# Substitutions in a nanobody designed against a PqqD family protein

The target was a PqqD family protein from Pseudomonadota.

Target sequence: MEQLFRRSGDIFAAPLDESVLLLNAETGRYHGLNGVAARIWEMLEQPVGEAELVSGLVAEFDVTPEECRREVSAFLTHLRDRGLLSAE

Starting nanobody, numbered sequentially along its chain: QVQLQESGGGLVQAGGSLRLSCAASGNTVRNSLAGWYRQAPGKERELVAGIYRGGRTTYADSVKGRFTISRDNAKNTVYLQMNSLKPEDTAVYYCAVLFYAPSPLAVSDMYWGQGTQVTVSS

Structure prediction before any mutation:
């Protein structure tokens, strides 16, 4: 069963040039996402699986699927560690 | 270990000027998102001025034309020049810097200074 990932409920976002500034209202902390990270955050507006994230990014950014999967998996862990993803 | 050290605050008469400095160590302010925030007693912290990666700046309406944010990459320092100060500018001013990771697929965290008091007397 593939896990779906989704944004935590109390995250506020503001666009900043080519990046996104996130405020986690629960922790009071600010985080920045730029480049591909901002794109993944956009895709997380709805619950989405890792495989779908990888497929979308490969189609958009001309990267190998294997490299993309590794980077996406690590990034999702970093989001989770900061409370930016809900438990699902 | 990233640290931000603010200086330049103090007591000044209305109409006067101050220059705040935010010296960064442990990472470079080059291509960072940097800003100055302020918080008056009993009020929420508000963005005063920001400087983006490419050098574009933004200001709160209440300070436009009076305050100027800048960045000196050689000194690894962010500045806020405050002119024509008013009593309502009285607050603790905080420097904040978001150091972008070299990878485009990373989460960057914002760091804050401890704050410097600015008091404008009439």

All structures and binding outcomes described here were predicted by computation, not measured.

## Trial 1: L98K and D109N

The starting nanobody served as the first template, or running best. In its CDR3 loop, L98 rested on target G32, while D109 made a hydrogen bond to target H31 and a salt bridge with R82. The calculation strongly disfavored L98K with D109N, and the variant could not be placed reliably. Burying a lysine or losing the salt bridge could each have been responsible.

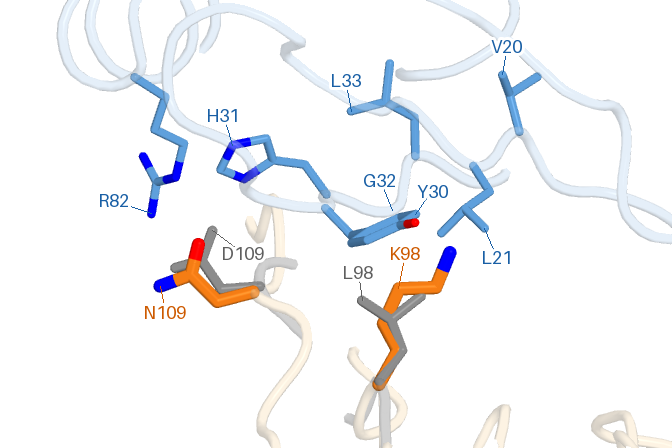
L98K and D109N laid onto the template pose near target H31, G32 and R82, with old side chains gray, new ones orange and target residues blue. Dashes in these pictures mark polar contacts in a single prediction; a bond that most other predictions lack is treated as absent in the text.

## Trial 2: P104F, L105N, S108D and D109E

This trial combined P104F, L105N, S108D and D109E. Binder P104 and S108 had formed backbone hydrogen bonds with target A37 and G32, respectively, and D109 had engaged H31 and R82. Binder L105 had nestled among the target's helical V36, A37, I40, E71, V72 and F75. By the model, the variant was far less likely to bind. No dependable complex emerged. A polar asparagine in that largely hydrophobic pocket was one plausible cause among several.

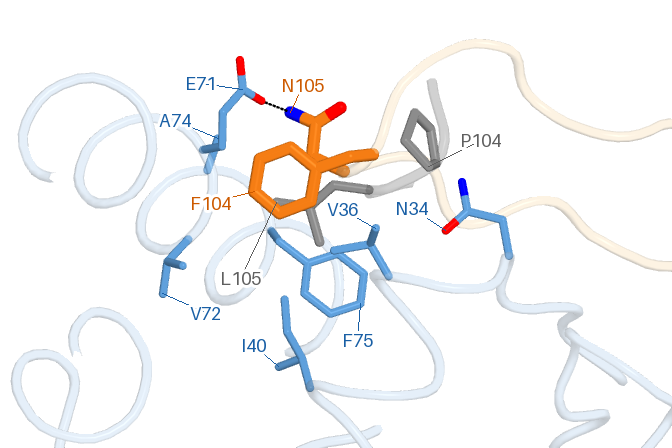
L105N and P104F beside target V36, I40, V72 and F75.

## Trial 3: Y52W and D109F

Y52W enlarged a CDR2 residue lying against target L16 and D17, and D109F replaced the partner of target H31 and R82. The pair was heavily disfavored by the calculation, which found no convincing arrangement. Phenylalanine could not reproduce the aspartate's polar bonds, though the tryptophan's bulk may also have mattered.

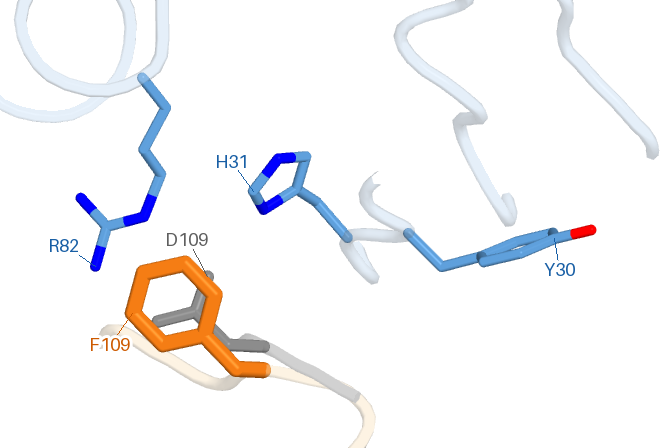
D109F laid onto the template pose near target Y30, H31 and R82.

## Trial 4: L33I and S108N

Binder L33, in CDR1, had only grazed target L16, while S108 had paired backbone to backbone with target G32. With L33I and S108N, the design was more likely to bind, by the model, and became the template. Binder I33 now packed against L16, and N108 kept the pairing while adding a hydrogen bond to the G32 backbone. Either gain could have explained the improvement.

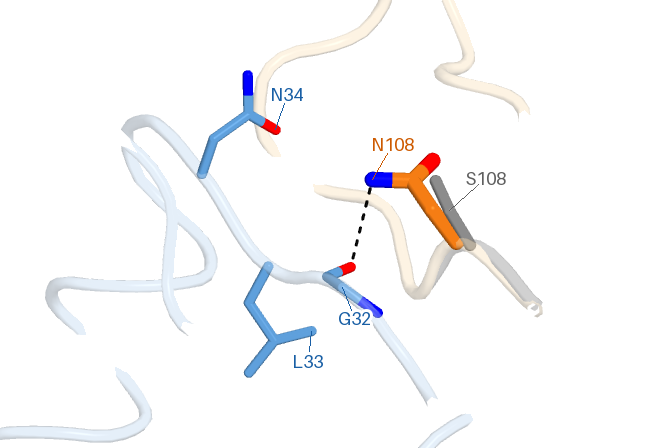
S108N beside target G32, L33 and N34.

## Trial 5: D109N

D109N alone exchanged the binder carboxylate facing target H31 and R82 for an amide. The calculation disfavored it sharply and gave no reliable placement. Because asparagine is nearly the size of aspartate, the result pointed to the negative charge as the important feature.

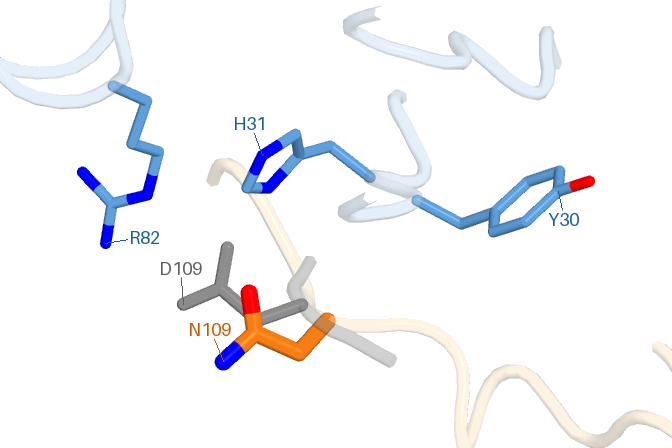
D109N with target Y30, H31 and R82.

## Trial 6: Y52V and R53Y

In the template's CDR2, Y52 leaned on target D17 and R53 formed a salt bridge with target E18. Y52V and R53Y left the design less likely to bind, by the model. V52 still met D17, but Y53 merely brushed it, and the salt bridge was gone. Binder Y100 also lost its hydrogen bond to target S19 and its packing on N34, and binder N108 its added bond to G32, suggesting a disturbance that spread to CDR3.

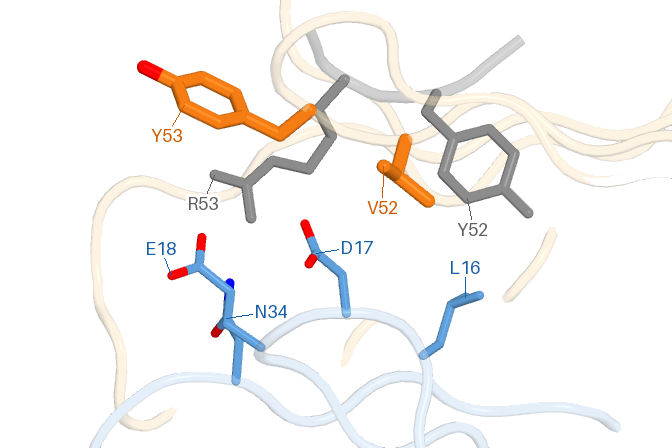
Y52V and R53Y near target L16, D17 and E18.

## Trial 7: R56Y

R56Y replaced a CDR2 arginine that had formed a salt bridge with target D17. The substitution was disfavored by the calculation. The tyrosine found no lasting contact, so the cost probably reflected a charge pair surrendered without compensation.

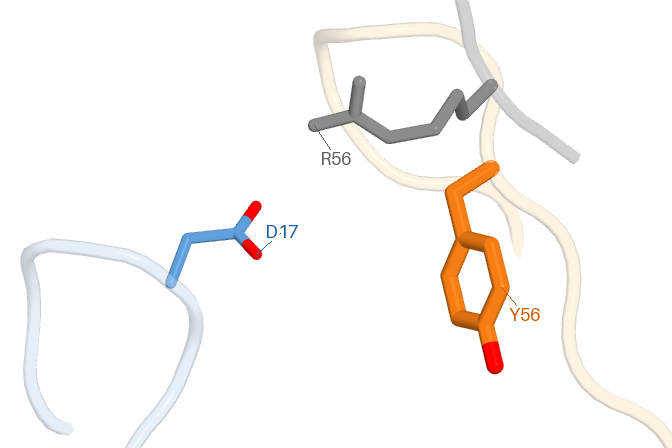
R56Y and target D17.

## Trial 8: I33T, Y52S, V107Y and N108R

I33T, Y52S and N108R altered residues touching target L16, D17 and G32, respectively. V107Y enlarged a CDR3 valine enclosed by target H31, L33, F75, H78, L79 and R82. The model rated this variant much less likely to bind and could not settle on a complex. Tyrosine may have overfilled the valine's pocket, but its effect was not isolated.

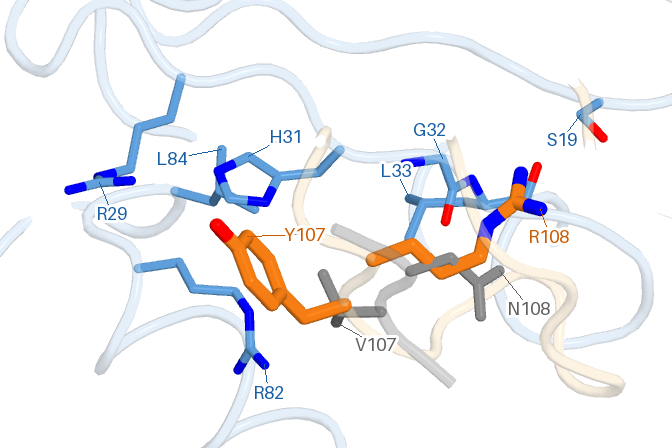
V107Y and N108R laid onto the template pose near target H31, G32, L33 and R82.

## Trial 9: Y100F

Y100F removed the hydroxyl from a CDR3 tyrosine that had hydrogen-bonded to target S19 and packed against S19 and N34. The calculation favored the substitution, which was carried into the template. F100 kept the packing without the hydrogen bond. The contacts alone did not explain the gain; perhaps the bond had not repaid the cost of stripping water from the hydroxyl.

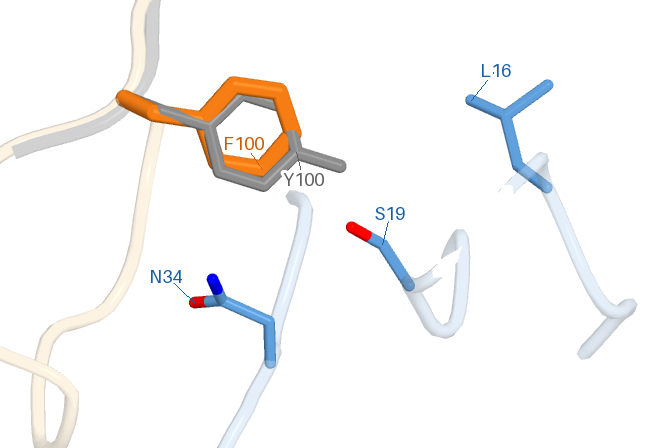
Y100F among target L16, S19 and N34.

## Trial 10: L98I, A106R, N108H and D109Y

L98I and N108H changed binder residues adjoining target G32, and D109Y removed the charge opposite target R82. A106R lengthened a residue that had skimmed target G32, L33, A37 and F75. Binding became far less likely, by the model, and no trustworthy pose was found. Judging from trial 5, the lost charge could have sufficed, leaving the other substitutions unresolved.

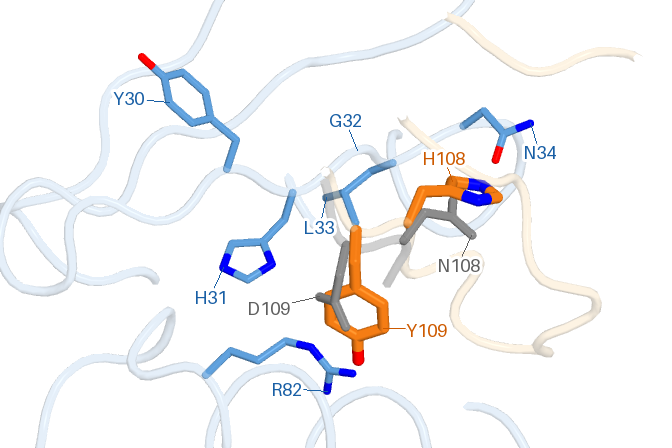
N108H and D109Y laid onto the template pose near target H31, G32 and R82.

## Trial 11: Y52T and G54S

Y52T shortened the binder residue resting on target D17, and G54S replaced a glycine with no persistent contact. The calculation neither favored nor disfavored the pair, so the template stood. T52 and S54 both hydrogen-bonded to D17, while binder R53, L98 and F100 gained contacts with target S19, H31 and G32, respectively. These gains may only have offset the loss of aromatic packing.

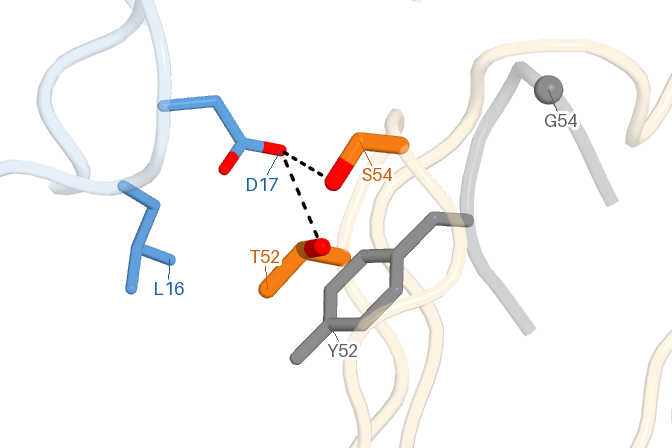
Y52T and G54S beside target L16 and D17.

## Trial 12: G54S

G54S was next made alone, at a CDR2 position that lacked a steady partner. The design was about as likely to bind as before, by the model, and was not retained. The serine made no stable contact either, suggesting that its bonds to target D17 had depended on the smaller threonine at binder position 52.

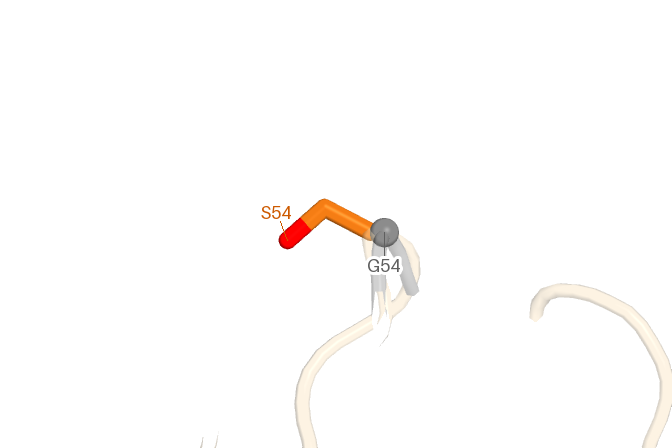
G54S, with no target residue near enough to draw.

## Trial 13: N108P

N108P put proline where the binder had hydrogen-bonded to the backbone of target G32. It was strongly disfavored by the calculation, and the complex became uncertain. Proline has no backbone NH and restricts the chain's shape, so it probably broke the pairing with this target strand.

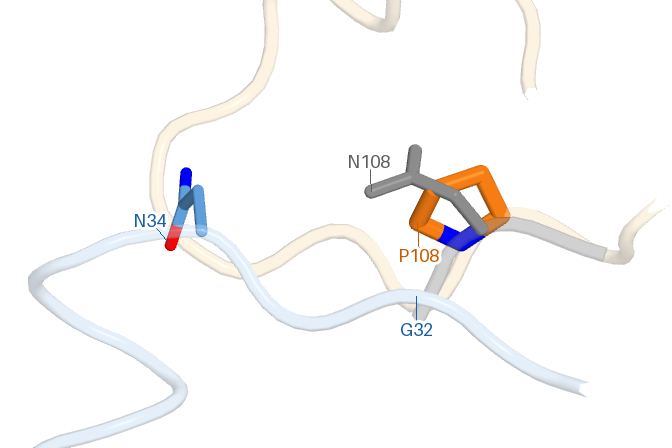
N108P near target G32 and N34.

## Trial 14: F100I and D109N

F100I removed the ring lying on target S19 and N34, while D109N neutralized the partner of target H31 and R82. By the model, the result was much less likely to bind. Binder I100 scarcely reached N34, and N109 kept the hydrogen bond to H31 but lost the salt bridge. This again implicated charge, although poorer packing may have contributed.

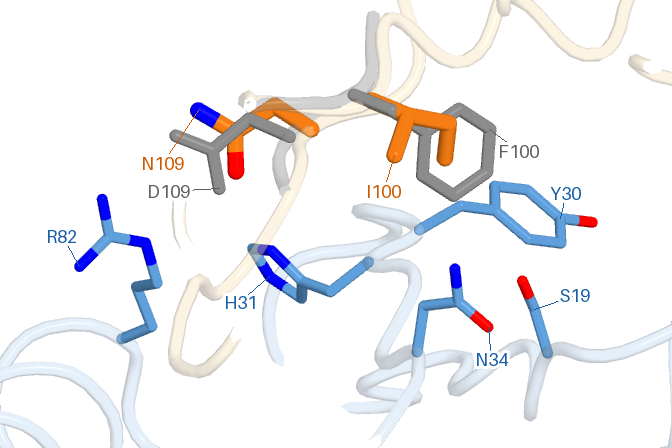
D109N and F100I with target S19, H31, N34 and R82.

## Trial 15: Y52T, R53Q, G54S and T58D

Y52T, R53Q, G54S and T58D all fell in CDR2. In the template, Y52 lay on target D17, R53 by now only grazed target D17, E18 and N34, and G54 and T58 had no regular partners. The calculation favored the combination, making it the template.

T52, S54 and the Q53 backbone all hydrogen-bonded to D17; T52 also packed on target L16, and Q53 bonded to target S19. Binder Y37, L98 and F100 gained packing on target Y30, H31 and G32, respectively. Comparison with trial 11 implicated R53Q, T58D or both. Glutamine seemed the likelier contributor, since D58 made no sustained contact.

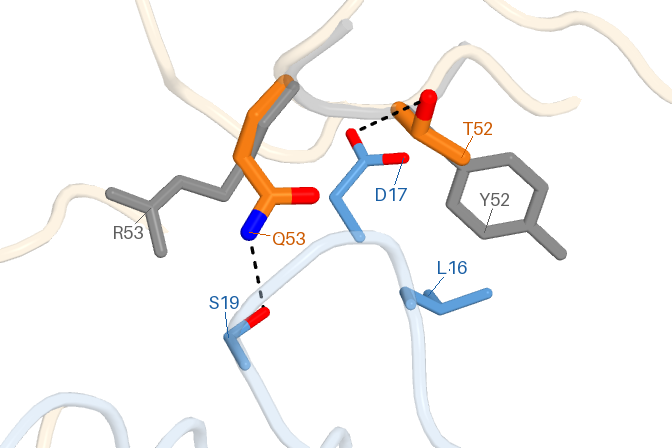
R53Q and Y52T near target L16, D17 and S19, with the previous binder laid onto the new pose.

## Trial 16: L98F

L98F enlarged the binder leucine seated on target H31 and G32. The model found the variant far less likely to bind, and the template was kept. F98 additionally reached target L21 and Y30, but binder Q53 lost its backbone hydrogen bond to D17. The ring may have shifted the partners out of their best alignment despite touching more of the target.

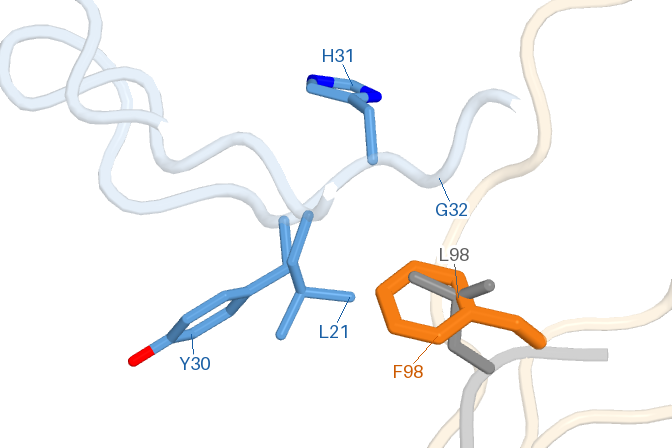
L98F against target L21, Y30, H31 and G32.

## The resulting design

The best design came from trial 15 and carried L33I, Y52T, R53Q, G54S, T58D, Y100F and S108N. By the model, it was far more likely to bind than the starting nanobody, and its interface was predicted with confidence.

Final sequence: QVQLQESGGGLVQAGGSLRLSCAASGNTVRNSIAGWYRQAPGKERELVAGITQSGRTDYADSVKGRFTISRDNAKNTVYLQMNSLKPEDTAVYYCAVLFFAPSPLAVNDMYWGQGTQVTVSS

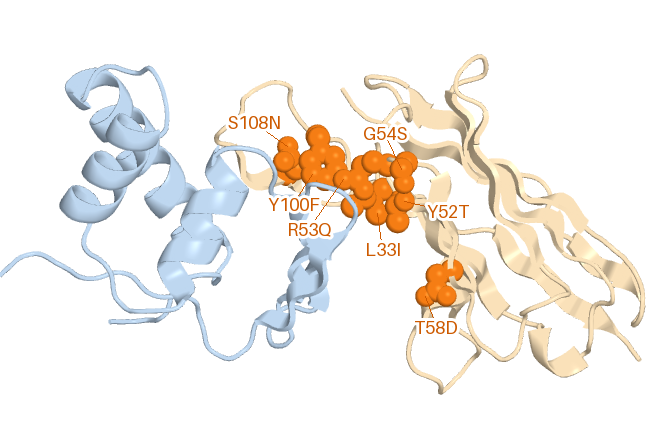
The final complex, with the target pale blue, the binder pale orange and side chains differing from the start as orange spheres.

## What the predictions favored

The predictions favored a CDR3 that paired with the target's Y30–G32 strand through the backbones of N108 and M110, with a negatively charged D109 facing target R82. Binder L105 and V107 set aliphatic side chains against the target's helices, although neither was varied alone. Phenylalanine was preferred to tyrosine at binder position 100, and leucine to phenylalanine at 98. Around this core, binder I33 covered target L16, and framework Y37 and W112 met target Y30. In CDR2, the favored set was the neutral, polar T52, Q53 and S54, together offering hydrogen bonds to target D17.

The calculation argued against neutralizing binder position 109, placing proline at 108 or trading R56 for tyrosine, and less certainly against a polar residue at 105 or a bulky one at 107.